Biochemist: The target is the Os11g0182500 protein from Oryza sativa, with this sequence: MHTPSMDQPAASNGDEAPRMEMCPSLYRAARSGRAEEVMALLLQQRPGDGAAAHRQVAGIIQHRQCNVLEVTAERNTILHVAAEKGHGELIQELYHRFIRDNSLLSRRNSAMDTPLHCAARAGHAGTVTILVNLAQDCEENILGCQNAAGDTALHMAARHGHGATVEALVVARAKATVLVSMKGSDHVMTT

The starting minibinder is: MMSKEEKEKMLEELKKDNKKYLKEVFGDVGEDKLKTPEEKKEYDEAVDEFADEMAKRVVKEVAKQ

Predicted starting complex, target first:
Amino acid sequence: MHTPSMDQPAASNGDEAPRMEMCPSLYRAARSGRAEEVMALLLQQRPGDGAAAHRQVAGIIQHRQCNVLEVTAERNTILHVAAEKGHGELIQELYHRFIRDNSLLSRRNSAMDTPLHCAARAGHAGTVTILVNLAQDCEENILGCQNAAGDTALHMAARHGHGATVEALVVARAKATVLVSMKGSDHVMTT
Amino acid sequence: MMSKEEKEKMLEELKKDNKKYLKEVFGDVGEDKLKTPEEKKEYDEAVDEFADEMAKRVVKEVAKQ
């Protein structure tokens, strides 16, 4: 019976998915901030659902459905790529459908950088604000994440001289501090 | 929503917290580049001004909500 052998041999722990190498089309679309193309690649239908007609019109070879969990050789997700390039709008479009349910905001590449580190290193203050707001919505604390060097995103922005990005990160941290303090003040300790 | 006294208390707490945090981070990033007492004084003053400005922005934004 070959059916039971569908279990993957490398999944003895069951918690880790195999790394999926990022397809070049997904990488290029994410790097360029082309949200419609990214969405098409991630939601691409099976062959035979009209894909041949779309292929002819677009002139793009799209033979496989891409996956949001695909990573580069450096283990960058599409969020790392988009964040480094300052494509905050693309990140926002991906959020509810792909990012929230896959915990992508806190994913770490080979340097243990989160997407927030990548945006901060590159000096994309608007993208930093988007990432922090999305993380707050899903209650993830990405502001304190340290990479392999022990740097937070604020360290990265400061090291690279990105003043507006430093401002965005300091404001975000101060807002988070205030919100936690206000919630603590509203709690009744006795019941 | 917030009283004037509540805003002033929040502002002072944020100023102190921001200053502590920024001195920690900027110390990690570039403390060794400060060679003279005058450079250190100018740095400390700039960090204080920046911390105060950021705290004011947050209080203004929170009070608007």

Structural biologist: Every structure and binding outcome we discuss is a computational prediction, and none comes from an experiment.

Biochemist: The first mutation is D17E, in the binder's first helix. What does the aspartate touch, and what happens when it is lengthened?

Structural biologist: D17 forms a salt bridge with the target's R173. The mutation is predicted to impair binding, so the starting design remains the current lead. E17 only grazes target residues R173 and T177, and the salt bridge is gone. The charge is the same, but the extra methylene probably puts the carboxylate out of position without adding useful packing in return.

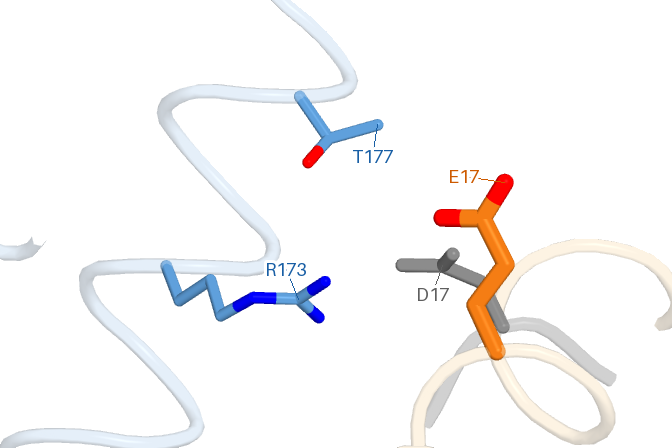
D17E beside target R173 and T177, with the old side chain in gray, the new one in orange and target residues in blue. In every panel, a dashed line is a polar contact in that particular model; the text counts only contacts that most of the models share.

Biochemist: What about F50Y, in the second helix?

Structural biologist: F50 rests against the target's V166, E167 and V170. With tyrosine the modelled interaction gets weaker, and F50 stays. Y50 hydrogen-bonds to the backbone of target G163 and E167 and still meets V166 and E167, but loses V170. Elsewhere, binder N18 gains contact with target V170, and binder M54 with V171. These gains may not repay the cost of shifting the ring and stripping water from its hydroxyl.

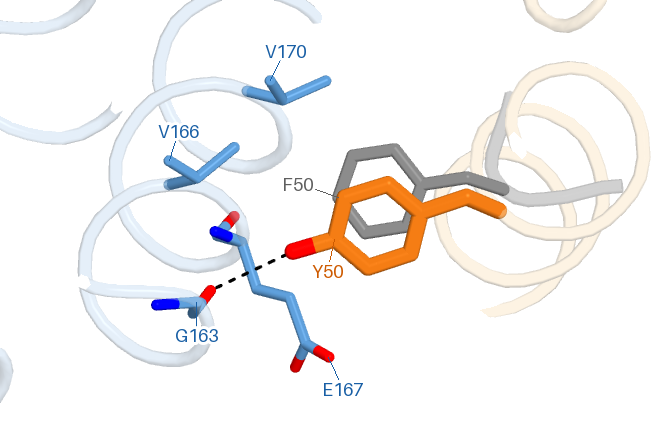
F50Y with target residues G163, V166, E167 and V170.

Biochemist: How does the same substitution fare in the first helix, as F26Y?

Structural biologist: F26 lies against the target's A158. Predicted binding is essentially unchanged, so the mutation is not kept. Y26 makes the same contact, which suggests that the ring does the work and the hydroxyl is merely tolerated.

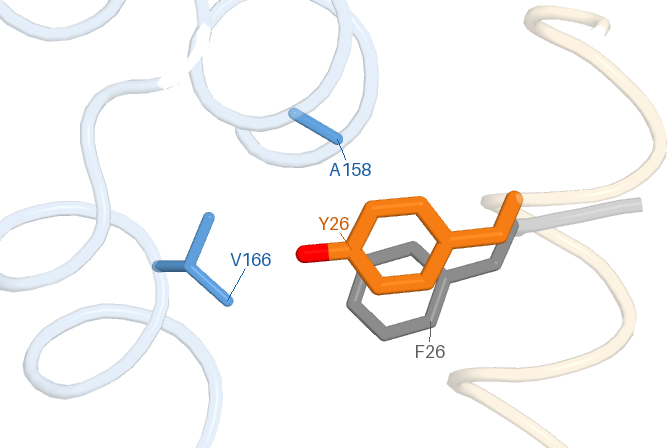
F26Y near target residues A158 and V166.

Biochemist: And a tyrosine in place of leucine, L22Y?

Structural biologist: L22, in the first helix, just brushes the target's L154 and V170. The predicted effect is strongly negative, and the leucine stays. Y22 presses against both residues and hydrogen-bonds to the backbone of V170, so the contacts alone don't explain the loss. Perhaps a large, polar-tipped ring fits this hydrophobic spot only by straining the surrounding packing.

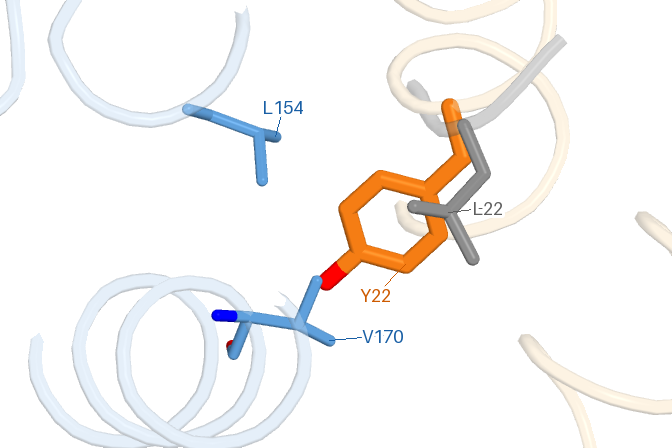
L22Y with target residues L154 and V170.

Biochemist: E45K reverses a charge in the second helix. Does the target notice?

Structural biologist: E45 has no lasting contact with the target. The modelled interaction holds level, and the current lead is unchanged. K45 makes no lasting contact either, so the charge is probably too far away to matter.

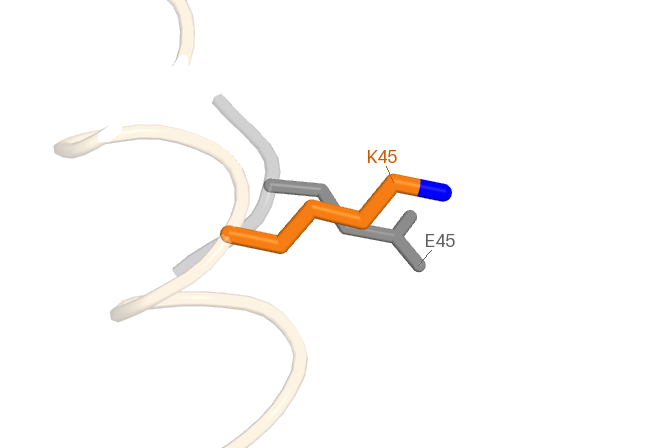
E45K, with no target residue close enough to be drawn.

Biochemist: What does G30N do?

Structural biologist: G30, in the first helix, has no stable partner on the target. The mutation is predicted to improve binding, and this variant becomes the current lead. N30 has no stable partner either, so direct contacts don't account for the gain. Replacing a flexible glycine might steady the backbone beside binder D28 and V29, which both meet the target's H155, but that is conjecture.

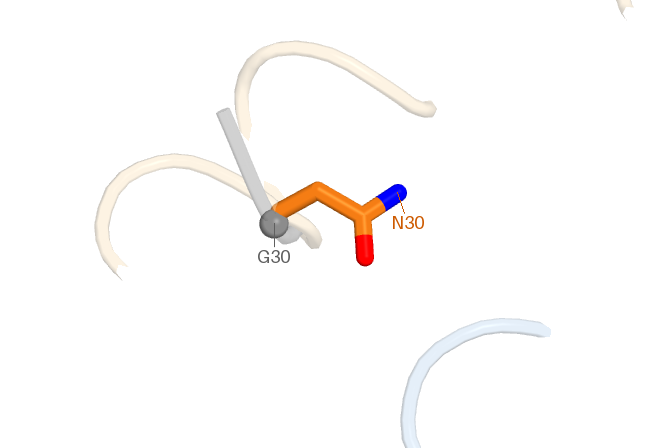
G30N, with no target residue near enough to show.

Biochemist: What follows from K64E, near the binder's C-terminus?

Structural biologist: K64 sits in a loop and does not engage the target consistently. The predicted effect is neutral, so the lysine stays. E64 is just as uninvolved, which is presumably why either charge will do.

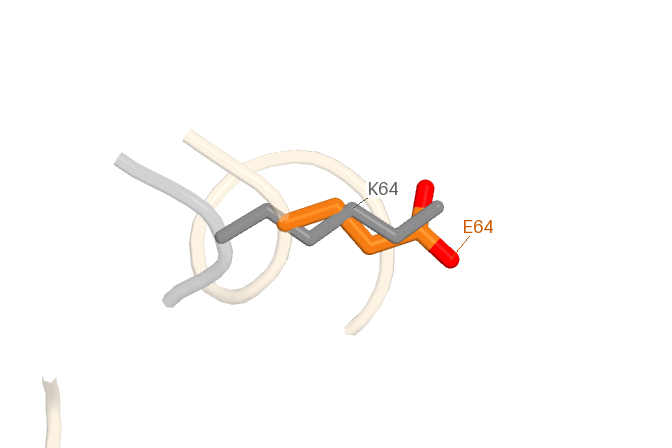
K64E, with no target residue within drawing distance.

Biochemist: Y43L removes an aromatic ring from the second helix. How does that turn out?

Structural biologist: Y43 makes no persistent contact with the target. With leucine the modelled interaction gets stronger, so the current lead now carries G30N/Y43L. L43 also lacks a persistent contact, leaving the gain unexplained by the interface. Leucine favors helices and may help the binder hold its shape.

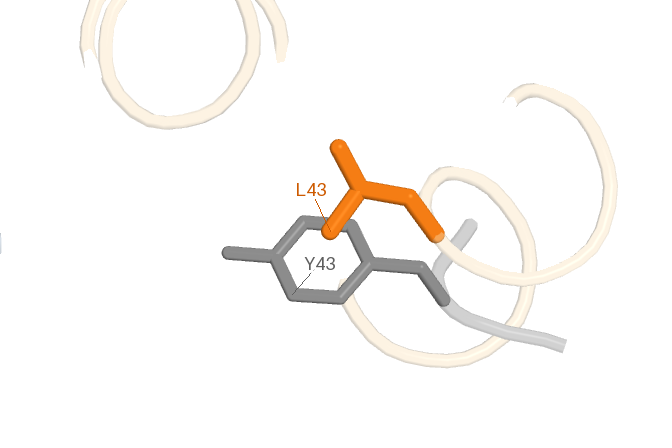
Y43L, with no target residue close enough to appear.

Biochemist: And putting a ring into the first helix, with M10F?

Structural biologist: In the current lead, M10 nestles against the target's V178 and M182. Phenylalanine is predicted to impair binding and is not carried forward. F10 touches target S181 in place of those hydrophobic partners. A flexible methionine can probably follow this surface in a way that a rigid ring cannot.

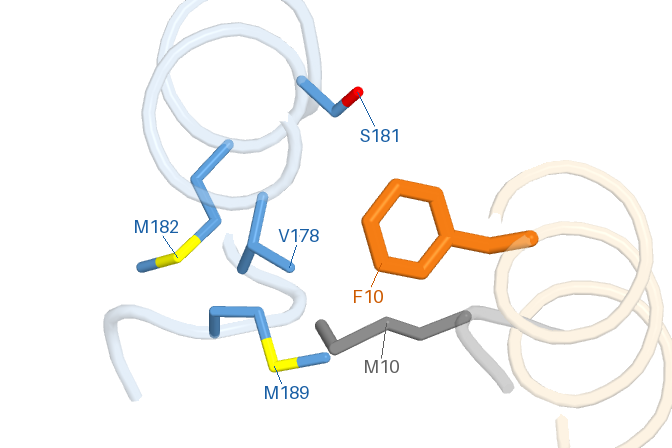
M10F with target residues V178, S181, M182 and M189.

Biochemist: What happens with Y21L?

Structural biologist: Y21, in the first helix, leans on the target's L154 and R173. Predicted binding stays about the same, and the tyrosine is retained. L21 keeps both partners, although binder D17 loses its salt bridge to R173, binder V29 loses target H155, and binder F50 loses target V170. Leucine seems to supply adequate packing, but the contacts don't explain why those losses cost so little.

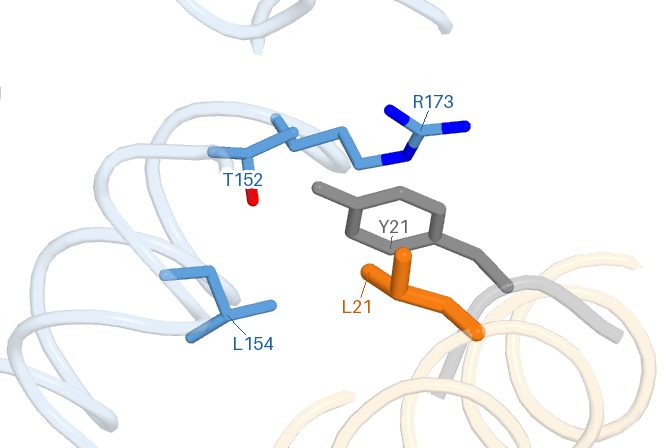
Y21L among target residues T152, L154 and R173.

Biochemist: E61D shortens an acidic side chain in the second helix. What is the result?

Structural biologist: E61 forms a salt bridge with the target's K175. There is no appreciable change in the modelled interaction, so E61 stays. D61 makes the same bridge, probably because the long, flexible lysine can adjust to a shorter partner.

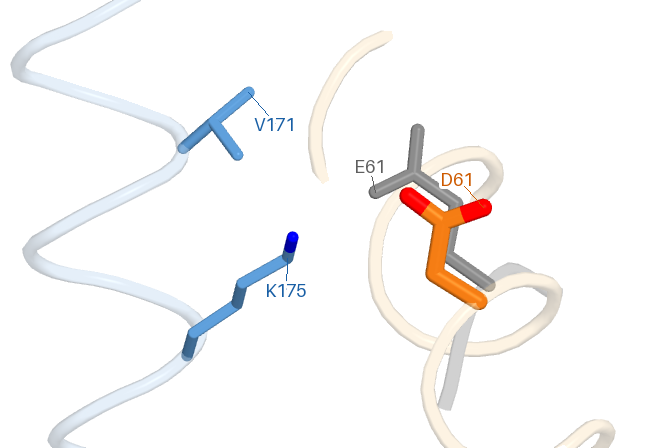
E61D with target residues V171 and K175.

Biochemist: Back at binder position 22, what about L22R?

Structural biologist: In the current lead, L22 sits against the target's V170. Arginine is predicted to impair binding severely, and the leucine stays. This variant cannot be placed reliably on the target, so there are no new contacts to describe. Burying a charge beside target L154 and V170 would be costly. Together with L22Y, this suggests that the site tolerates larger, more polar side chains poorly.

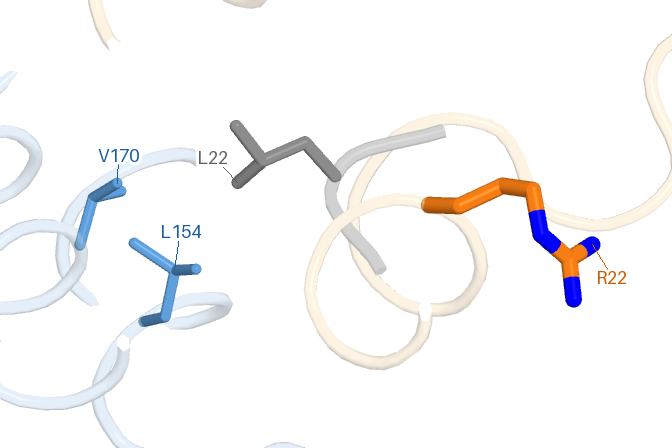
L22R laid onto the earlier design's pose, with target residues L154 and V170.

Biochemist: How does N18L fare, one helical turn away?

Structural biologist: N18 only skims the target's R173 and A174. The predicted effect is positive, making G30N/Y43L/N18L the current lead. L18 settles against target V170 and A174, and binder D17 gains a hydrogen bond to target T177. Leucine likely covers this nonpolar patch better than a polar amide does, and it may also firm up the first helix.

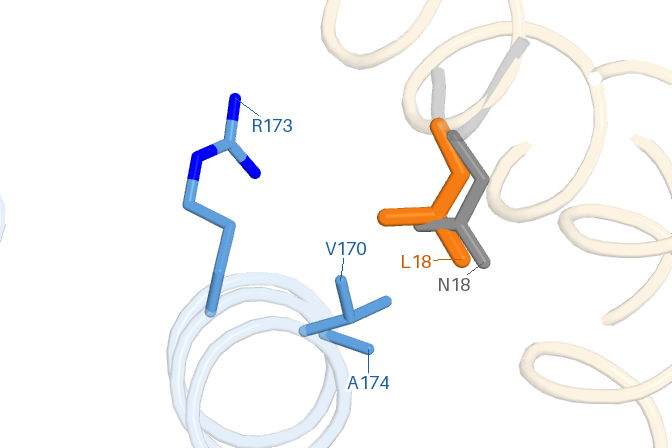
N18L with target residues V170, R173 and A174.

Biochemist: What does D17F do next to that leucine?

Structural biologist: D17 now has both the salt bridge to target R173 and the hydrogen bond to T177. The variant comes out about even in predicted binding, so the aspartate stays. F17 lies against the same residues, apparently trading polar bonds for packing of similar worth. That would fit D17E, which in the starting design gives up the bridge and gets little back.

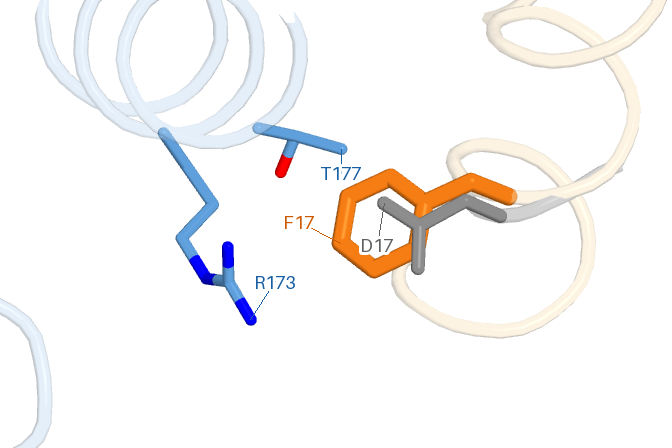
D17F beside target residues R173 and T177.

Biochemist: And M1S, at the binder's N-terminus?

Structural biologist: M1 is in a loop with no sustained target contact. Serine leaves predicted binding much as it is and is not adopted. S1 forms no sustained contact either, so this end of the chain probably contributes little.

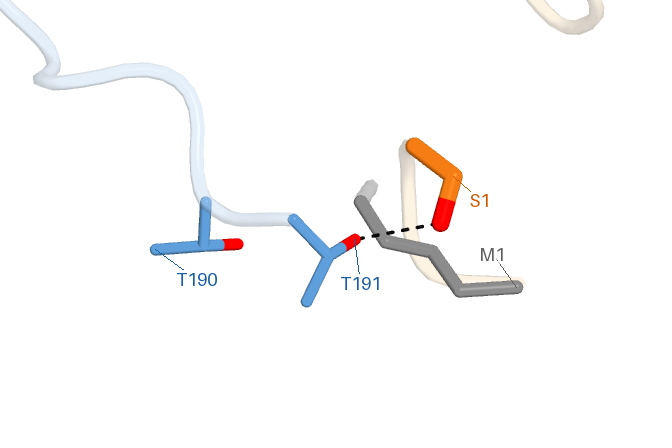
M1S with target residues T190 and T191.

Biochemist: What comes of D44E, in the second helix?

Structural biologist: D44 has no regular partner on the target. The modelled interaction is about as strong as before, and the current lead stands. E44 also finds no partner, as seems reasonable for a conservative change away from the interface.

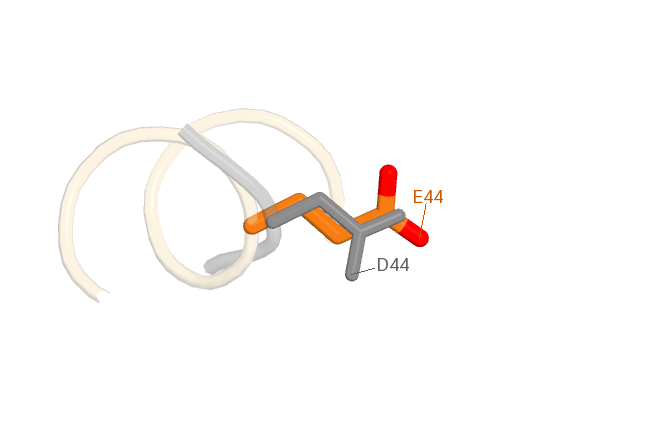
D44E, with no target residue near enough to be drawn.

Biochemist: Which design is best overall, then?

Structural biologist: The one carrying N18L/G30N/Y43L. It is predicted to bind far better than the starting design, and its interface is modelled with confidence. Its sequence is: MMSKEEKEKMLEELKKDLKKYLKEVFGDVNEDKLKTPEEKKELDEAVDEFADEMAKRVVKEVAKQ

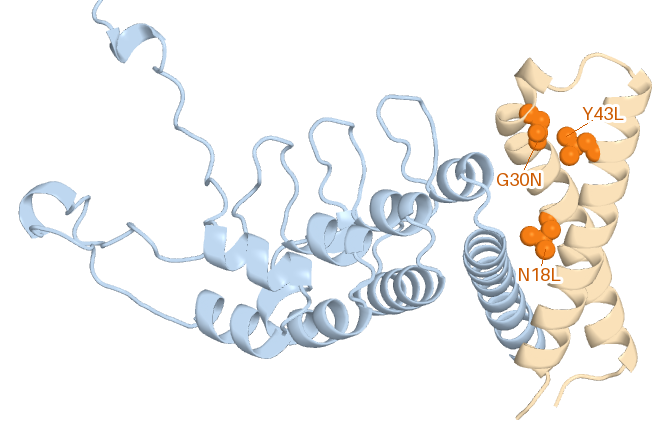
The whole final complex, with the target in pale blue, the binder in pale orange and the side chains of N18L/G30N/Y43L as orange spheres.

Biochemist: So what does this target want from a binder?

Structural biologist: The predictions favor a hydrophobic face, spread over two helices, that covers the target's helical surface. On the binder's first helix, M10 and L14 cover the area around target V178, and L18 and L22 meet V170. Binder Y21 and V25 lie on target L154, while F26 and V29 lie on A158. From the second helix, F50 and M54 converge on target V170, V58 meets V171 and A174, and V62 reaches V178 and M182.

Polar side chains complete the interface. Binder D17 pairs with target R173 and T177, D28 with H155, R57 with E167, and E61 with K175. Many of these hydrophobic and polar positions are never mutated here, so their roles rest on the modelled structure alone.

Biochemist: Which side chains should a designer choose, and which avoid?

Structural biologist: On the binder, the predictions favor leucine at 18 and 22, flexible methionine at 10 and phenylalanine at 50. They accept tyrosine or leucine at 21, phenylalanine or tyrosine at 26, and either acid at 61. Position 17 can use an aspartate that forms polar bonds or a phenylalanine that packs. Asparagine at 30 and leucine at 43 are favored too, presumably for indirect reasons, whereas the changes at 1, 44, 45 and 64 make little difference.

Above all, the predictions argue against a bulky polar or charged residue at 22, and also against glutamate at 17, tyrosine at 50 and phenylalanine at 10. A close nonpolar fit around the target's V170 appears to be worth more than added hydrogen bonds to the backbone there.